Biochemist: Our target is isoleucyl-tRNA synthetase, the enzyme that attaches isoleucine to its tRNA, or perhaps one domain of it: MYVDIFKSKFSEADFDLENTETAIEKFQDDINEYIGELENDDYEIIKTEFKLFDDGRVIAIVVSD
The starting binder is a minibinder of 90 residues: RNKTKHKIVLSKPMIDKDGNKAIVFIEKIESEKVIAYSIVIIVLVDGVYILYQVDVEEPNDGVELSEEELLEKLLKLAEDAMKEIGLLDN

Structure prediction before any mutation:
Amino acid sequence: MYVDIFKSKFSEADFDLENTETAIEKFQDDINEYIGELENDDYEIIKTEFKLFDDGRVIAIVVSD
Amino acid sequence: RNKTKHKIVLSKPMIDKDGNKAIVFIEKIESEKVIAYSIVIIVLVDGVYILYQVDVEEPNDGVELSEEELLEKLLKLAEDAMKEIGLLDN
Repeated sequence: MYVDIFKSKFSEADFDLENTETAIEKFQDDINEYIGELENDDYEIIKTEFKLFDDGRVIAIVVSD
Repeated sequence: RNKTKHKIVLSKPMIDKDGNKAIVFIEKIESEKVIAYSIVIIVLVDGVYILYQVDVEEPNDGVELSEEELLEKLLKLAEDAMKEIGLLDN
């Protein structure tokens, strides 16, 4: 069983509709790249989970086996 | 061997009915018989971050959507999820 954690910190500016969504897109792309590598190596994704902290940190927890 | 496939298929800023800024993520979880969408919504309300999650499932009929059709579906799912939790008016 493997547990990996992806971290980002979203500022108030990252919530603006006029932003390029660069930090958001990078967070998505990093998670997807890792998931794809696991699935290509025949690991099964058990779950993904998001957690949010008061200061705007967001983590994605990916559990596989 | 691998029974399900996982991918984040949408990440998008949105605004709720009161003007509060949000970010929506959608994870698509595809199995042989079921496609699940996990819609995670992070809202910034007066400097406070709030996370909501809405789960939606549908049968997997094996039909592939074009990129445009998938985007339209995902945007609809995001809008519907925000309505369900009261961030948008019905």
Where do the two meet?

Structural biologist: Four binder strands cover a largely greasy patch on the target, including Phe10, Phe15, Ile24, Phe50 and Leu52. Polar Gln28 and Thr48 lie among these, with acidic Glu12 and Asp16 nearby. All structures and binding effects here are computed, not measured, so whether any design really binds is unknown.

Biochemist: Trial 1 combines p.Ser11Asp, p.Glu27Met and p.Tyr49Asp. Had the designers chosen them, would the binder have held onto the target more firmly?

Structural biologist: No, less firmly, by prediction; the starting design remains the current lead. Its Tyr49, on strand 4, touches target Phe15, Leu52, Asp55 and Gly56, and its side chain hydrogen-bonds to Phe10's backbone. Asp49 keeps only Phe15 and Leu52, perhaps because a charge suits greasy neighbours poorly. On strand 1, Ser11 gives up its hydrogen bond to Gln28, and Asp11 meets Ile24. On strand 2, Glu27 loses its bond to Thr48, while Met27 reaches Phe27 and Phe50. The three effects aren't separated.

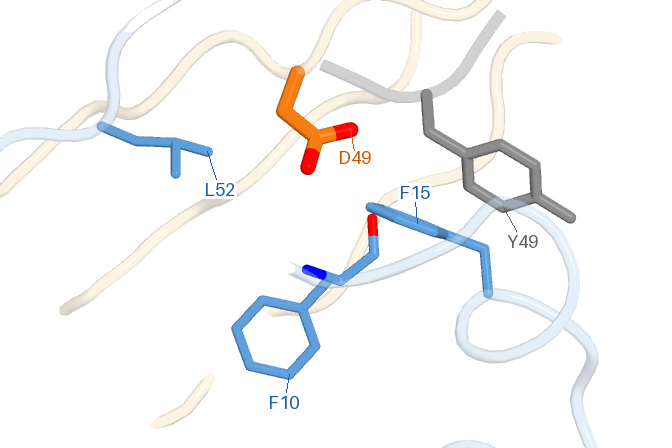
Binder mutation p.Tyr49Asp near target Phe10, Phe15 and Leu52, with the old side chain gray, the new one orange and the target's residues blue. Only one of the repeated predictions is pictured each time, with dashes for its possible hydrogen bonds; a bond that most other predictions lack is treated as absent in the text.

Biochemist: Trial 2 has p.Ser11Asn, p.Glu27Asn and p.Tyr49Leu. Would this variant be a stronger or a weaker candidate for binding the target?

Structural biologist: Weaker, it seems from the predictions, so the lead stands. The same three positions change, but the model is too uncertain to supply new contacts. Leu49 cannot make the side-chain hydrogen bond that Tyr49 makes to Phe10, which may contribute. The shared loss can't be divided among the mutations.

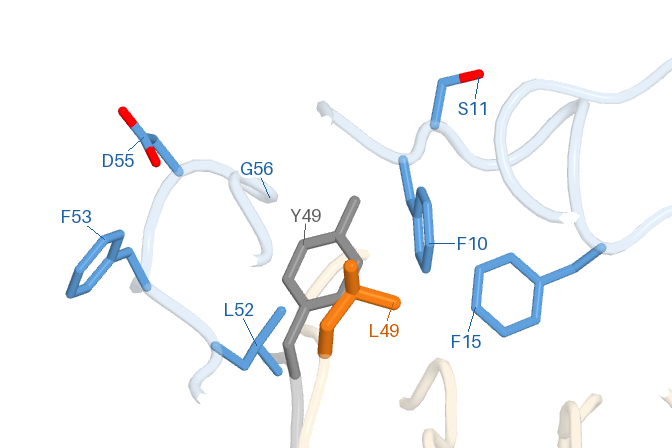
Binder mutation p.Tyr49Leu near target Phe10, Ser11, Phe15, Leu52, Phe53, Asp55 and Gly56.

Biochemist: In trial 3, how does the variant with p.Ala22Glu, p.Leu44Tyr, p.Tyr49Phe and p.Leu51Tyr compare with the current lead in its affinity for the target?

Structural biologist: It is predicted to match the lead closely, and the lead is kept. Phe49 loses the hydroxyl's bond but still stacks up contacts with Phe10, Phe15 and Gly56, and its backbone pairs with Asp54's. On strand 3, Tyr44 keeps Leu44's contacts with Glu12 and Phe15. Tyr51 keeps Leu52 but leaves Phe50, and Glu22 finds no steady partner. Elsewhere, Lys21 loses its salt bridge with Asp16 while His6 gains a hydrogen bond to Thr48. Such gains and losses may offset each other.

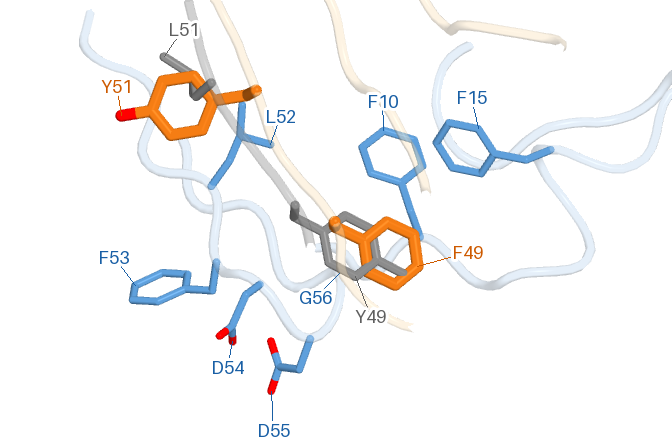
Binder mutations p.Tyr49Phe and p.Leu51Tyr near target Phe10, Phe15, Leu52, Phe53, Asp54, Asp55 and Gly56.

Biochemist: Trial 4 brings p.Arg1Gln, p.Glu27Arg, p.Leu44Tyr and p.Tyr49Ile. With these, would the binder have held on more firmly?

Structural biologist: No, far less firmly, according to the predictions, and the lead is unchanged. Arg1 sits in a loop away from the target, whereas Glu27, Leu44 and Tyr49 all make contact in the lead. The variant's placement is too unsure to show what replaces those contacts, so they can't explain the drop. Tyr44 was also present in the roughly neutral trial 3, which makes it a less obvious suspect.

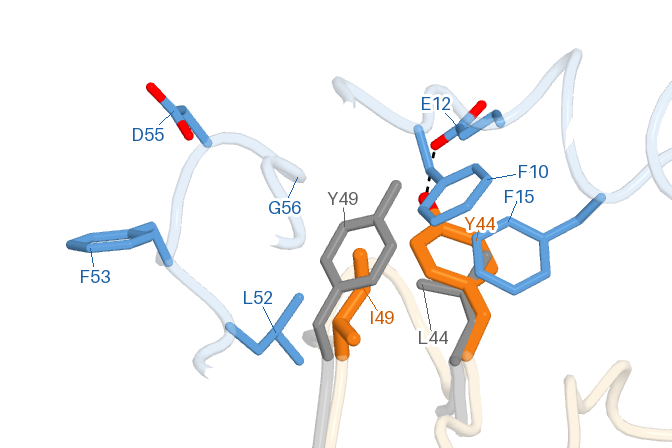
Binder mutations p.Tyr49Ile and p.Leu44Tyr near target Phe10, Glu12, Phe15, Leu52, Phe53, Asp55 and Gly56.

Biochemist: Next, trial 5: p.Pro13Leu, p.Met14Trp, p.Leu44Ala and p.Gly47Asn. Is this a stronger or a weaker candidate?

Structural biologist: Stronger, it seems from the predictions, and all four mutations carry forward in the new current lead. On strand 1, Pro13 touches Leu17 and Glu21; Leu13 keeps Leu17 and swaps Glu21 for Thr20, perhaps a better match for a greasy side chain. Ala44 keeps Phe15 but releases Glu12. Trp14 has no steady contact, and loop residue Asn47 only grazes Glu12, as Gly47 did. Lys21's side chain now bonds to Phe15's backbone instead of pairing with Asp16. No single mutation can claim the gain.

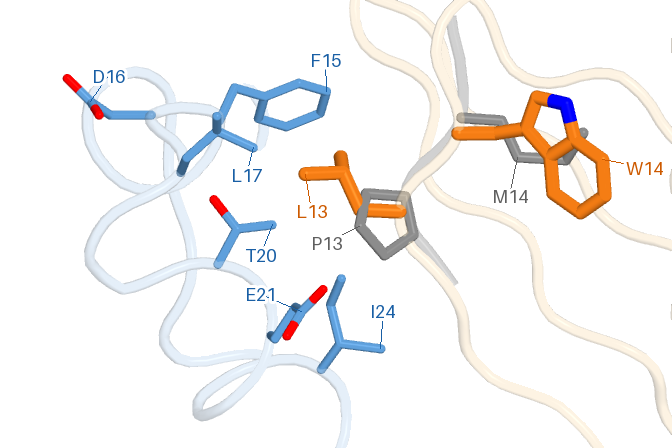
Binder mutations p.Pro13Leu and p.Met14Trp near target Phe15, Asp16, Leu17, Thr20, Glu21 and Ile24.

Biochemist: For trial 6, I would like to know how p.His6Arg, p.Leu10Arg and p.Lys21Gln together compare with the current lead in affinity.

Structural biologist: The variant is predicted to fall far short, so the lead stays. In that lead, strand 1's His6 rests against Ile35 and Ile45 and bonds through its backbone to Glu39; Leu10 lies at the edge of Gln28. Lys21, on strand 2, contacts Phe15 and bonds to its backbone. No reliable replacement contacts emerge. Losing Lys21's positive charge near acidic residues may hurt, but the mutations aren't separated.

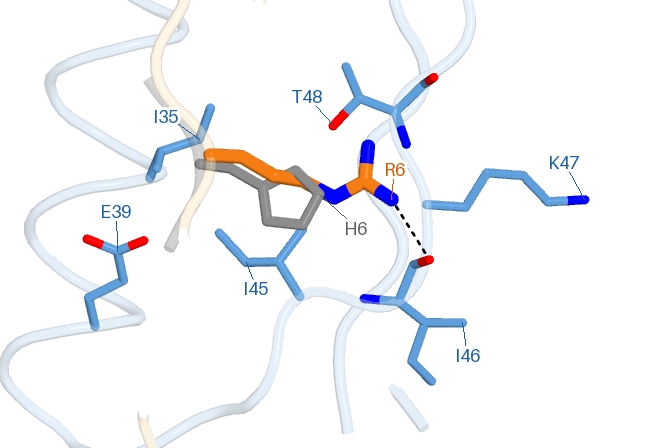
Binder mutation p.His6Arg near target Ile35, Glu39, Ile45, Ile46, Lys47 and Thr48.

Biochemist: Had the designers chosen trial 7's p.Ile15Leu, p.Ala36Lys and p.Tyr49Gln, would the grip have been firmer?

Structural biologist: Yes, far firmer, by prediction; all three join the current lead. The binder shifts on the target. Leu15, on strand 1, now touches Phe15 and pairs with it backbone to backbone, where Ile15 had no steady contact. Gln49 leaves Phe15, Asp55 and Gly56 for Lys51 and Leu52, and its side chain bonds to Leu52's backbone. Leu13 moves from Leu17 to Phe10 and Asp14. Lys36 stays clear of the target. Gln49's polar side chain may suit the new position, though the shift blurs individual credit.

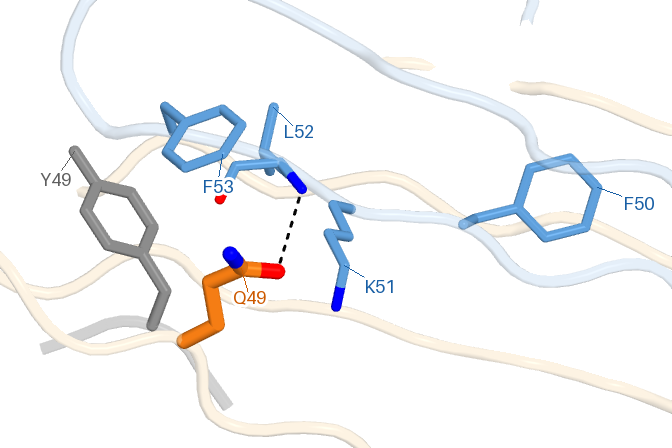
Binder mutation p.Tyr49Gln near target Phe50, Lys51, Leu52 and Phe53.

Biochemist: Would trial 8, with p.Lys5Arg, p.Ile8Ser and p.Ala22Lys, give a stronger or a weaker candidate?

Structural biologist: Much weaker, it seems from the predictions; the lead is retained. Strand 1's Ile8 touches Gln28, Ile31 and Phe50. Ser8 keeps the backbone bonds to Gln28 and Asn32 but loses Ile31 and Phe50, probably because it is small and polar. Arg5 gains a salt bridge with Glu39, and Lys22 merely grazes Phe15 and Leu52, as Ala22 did.

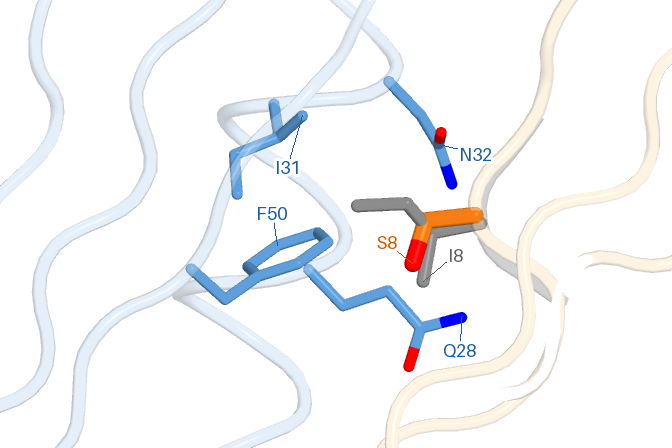
Binder mutation p.Ile8Ser near target Gln28, Ile31, Asn32 and Phe50.

Biochemist: How does trial 9, p.Ser11Pro with p.Glu27Met and p.Leu51Val, measure up to the current lead?

Structural biologist: It is predicted to fall far short, and nothing carries over. The lead's Ser11 touches Ile24 and bonds to Gln28 through both backbone and side chain; Glu27 bonds to Thr48, and Leu51 only skirts Phe50. The variant's own contacts can't be trusted. Proline often disrupts strands, a possible reason, but Met27 and Val51 came with it.

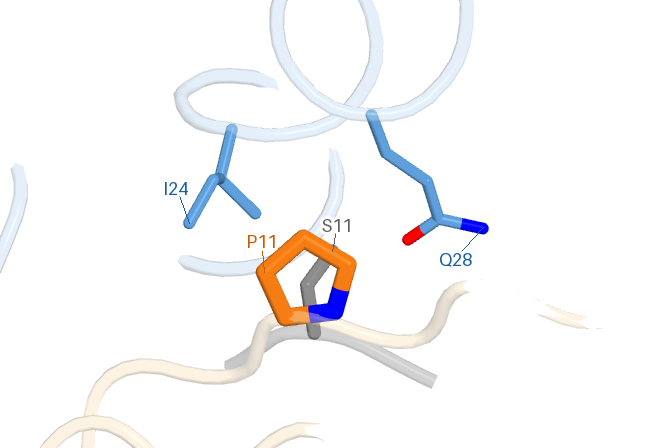
Binder mutation p.Ser11Pro near target Ile24 and Gln28.

Biochemist: Trial 10 offers p.Ser11Asn, p.Leu15Gln and p.Phe25Tyr. Would they have tightened the hold?

Structural biologist: No, they are predicted to loosen it greatly, so the lead is untouched. Asn11 keeps Ile24 and the backbone bond to Gln28, but not the side-chain bond. Gln15 keeps the backbone pairing with Phe15 yet loses the side-chain contact. On strand 2, Phe25 touches Phe27, Phe50 and Val58; Tyr25 retains only Phe50. Added polarity in greasy surroundings is a plausible shared cause.

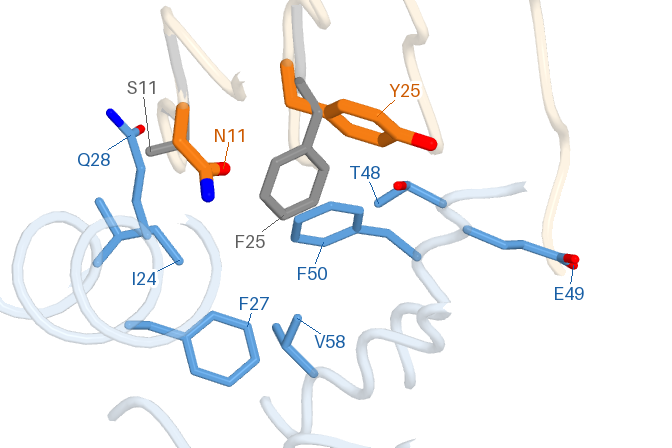
Binder mutations p.Phe25Tyr and p.Ser11Asn near target Ile24, Phe27, Gln28, Thr48, Glu49, Phe50 and Val58.

Biochemist: And trial 11, with p.Leu10Val, p.Lys21Tyr, p.Phe25Leu and p.Glu27Arg: stronger or weaker?

Structural biologist: Far weaker, it seems from the predictions, and the lead holds. Since the shift, Lys21 forms a salt bridge with Glu12, bonds to Asp54's backbone, and touches Phe15 and Gly56. Tyr21 cannot supply that positive charge, which may matter. Phe25 and Glu27 also change at the interface, while Leu10 is marginal. With no dependable new contacts, the blame can't be divided.

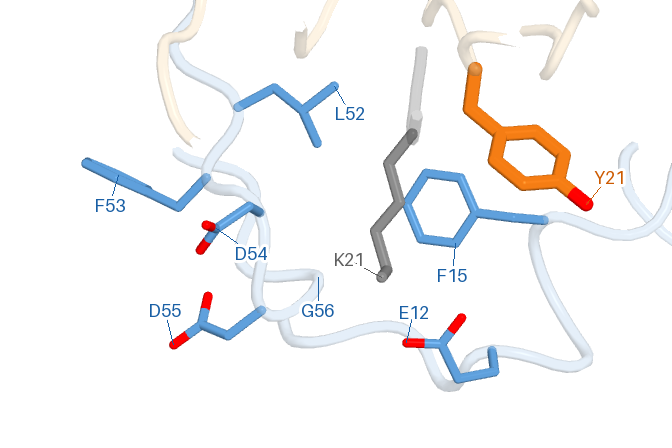
Binder mutation p.Lys21Tyr near target Glu12, Phe15, Leu52, Phe53, Asp54, Asp55 and Gly56.

Biochemist: For trial 12, how do p.Ser11Asp, p.Ala44Ser and p.Asp46His together compare with the current lead?

Structural biologist: They are predicted to leave the binder far behind it, so the lead remains. Ser44 adds hydrogen bonds to Asp54 and to the backbones of Leu52 and Asp54, and loop residue His46 bonds to Asp54 through its backbone. Yet Ile42 loses Lys51 and Leu52. Asp11 touches Ile24, Gln28 and Phe50; its charge beside greasy residues may outweigh the added bonds.

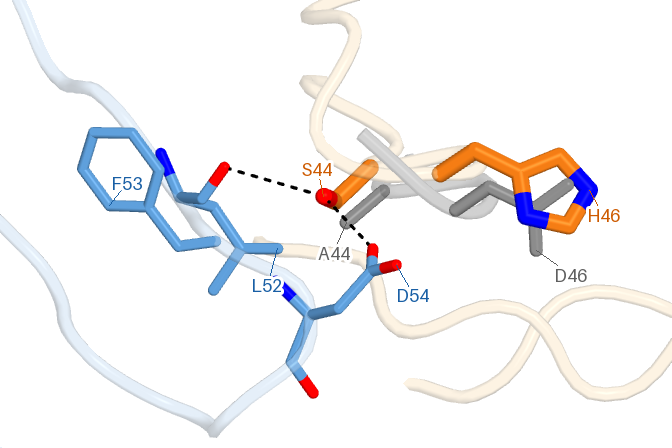
Binder mutations p.Ala44Ser and p.Asp46His near target Leu52, Phe53 and Asp54.

Biochemist: Had the designers chosen p.Arg1Ser, p.Ser11Val and p.Glu67Asp, as in trial 13, would the binder have held more firmly?

Structural biologist: Yes, more firmly, by prediction, and all three enter the current lead. Val11 gives up both of Ser11's bonds to Gln28 but touches Gln28 and Ile24, where a greasy side chain plausibly fits better. Val9 picks up a backbone bond to Gln28, and Val40 regains Phe50. Positions 1 and 67 touch nothing before or after, so Val11 is the likeliest source, though not an isolated one.

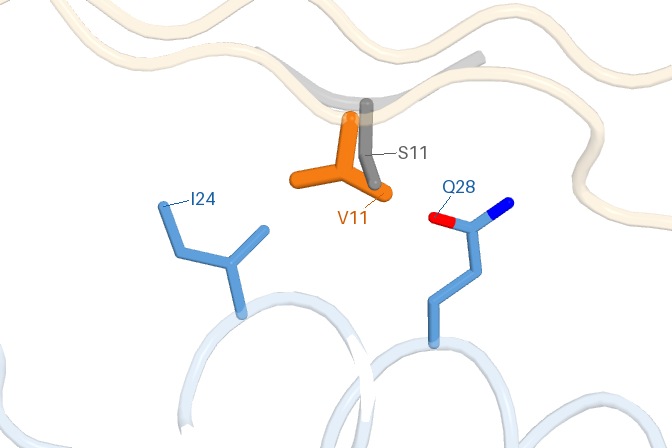
Binder mutation p.Ser11Val near target Ile24 and Gln28.

Biochemist: Trial 14 has p.Ile8Leu, p.Val11Thr, p.Leu15Tyr and p.Gln49Glu. Stronger or weaker?

Structural biologist: Far weaker, it seems from the predictions; the lead is kept. Leu8 gains Ile31 but loses the backbone bond to Gln28. Thr11 bonds to Gln28 but no longer packs against it. Tyr15 gains a hydrogen bond to Glu12 and loses the backbone pairing with Phe15. Glu49 forms a salt bridge with Lys51 but drops its packing against Leu52. These mixed changes don't explain so large a fall.

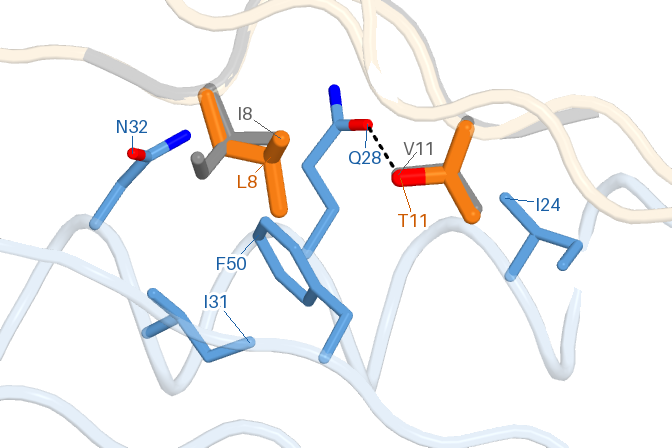
Binder mutations p.Ile8Leu and p.Val11Thr near target Ile24, Gln28, Ile31, Asn32 and Phe50.

Biochemist: How does trial 15's set, p.Ile8Tyr, p.Leu10Phe, p.Leu13Ile and p.Ala44Val, compare with the lead?

Structural biologist: It is predicted to fall far short, leaving the lead in place. Ile13 keeps Phe10, Asp14, Phe15 and Ile24, Val44 keeps Leu52, Phe53 and Asp54, and Phe10 stays marginal. Tyr8 changes most: it loses Phe50 and both backbone bonds, gaining a side-chain bond to Gln28 and contact with Asn32. Its bulk may be the problem, but the trial doesn't isolate it.

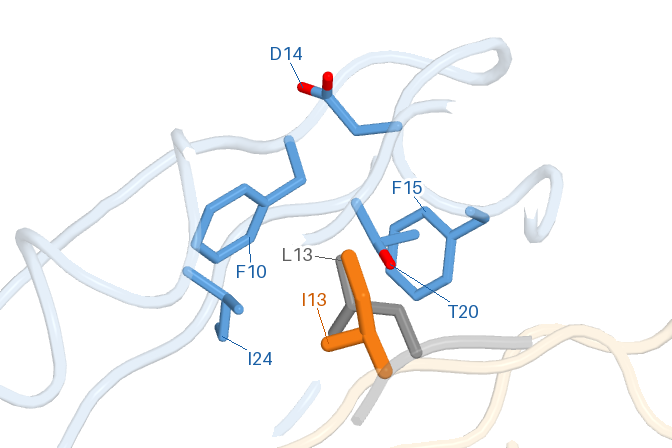
Binder mutation p.Leu13Ile near target Phe10, Asp14, Phe15, Thr20 and Ile24.

Biochemist: With trial 16's p.Trp14Met, p.Ala44Leu and p.Gln49Tyr, would the hold have been firmer?

Structural biologist: No, far less firm, by prediction, and the lead is unchanged. The binder shifts again. Leu44 finds no steady contact, perhaps because it is bulkier than Ala44. Tyr49 keeps Leu52 but loses Lys51 and the bond to Leu52's backbone. Leu15's backbone pairing and Lys21's contacts with Asp54 also go. Met14 replaces a residue that barely mattered.

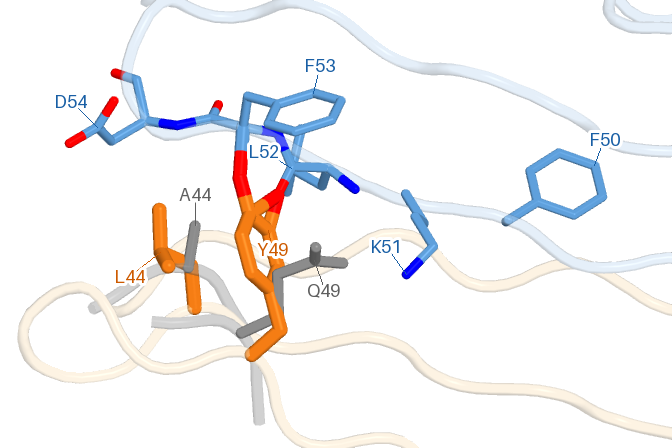
Binder mutations p.Gln49Tyr and p.Ala44Leu near target Phe50, Lys51, Leu52, Phe53 and Asp54.

Biochemist: Which design finishes best?

Structural biologist: The one from trial 13, predicted to bind far better than the start.
Its sequence: SNKTKHKIVLVKLWLDKDGNKAIVFIEKIESEKVIKYSIVIIVAVDNVQILYQVDVEEPNDGVELSDEELLEKLLKLAEDAMKEIGLLDN

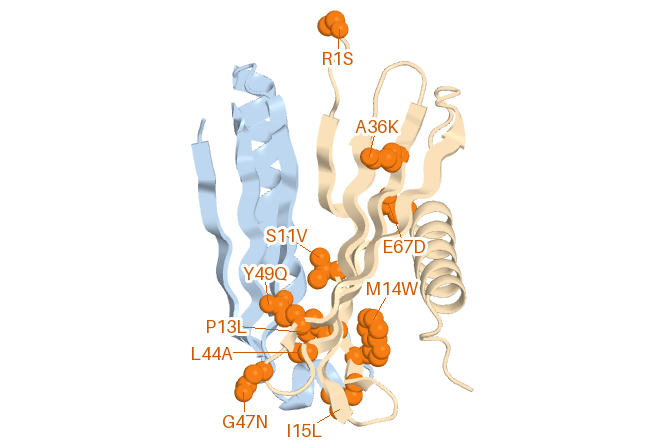
The whole final complex, with the target pale blue, the binder pale orange and the side chains that differ from the start as orange spheres.

Biochemist: So what does this target want from a binder?

Structural biologist: The predictions favor greasy side chains on strand 1: Ile8 over Gln28 and Phe50, Val11 by Ile24, Leu13 by Phe10 and Phe15, and Leu15 against Phe15. Serine, leucine and tyrosine at 8 all came in far weaker sets. At 11, avoid aspartate, which appeared in two losing sets, and be wary of proline.

On strand 2, keep Lys21 for Glu12 and Asp54, Phe25 for Phe27, Phe50 and Val58, and Glu27 for Thr48. Every set replacing one of these fared worse, though always with other changes. On strands 3 and 4, small Ala44 and polar Gln49 suit the final pose around Leu52. Extra hydrogen bonds or salt bridges alone are no guide: several sets gained them and were still predicted to bind far worse.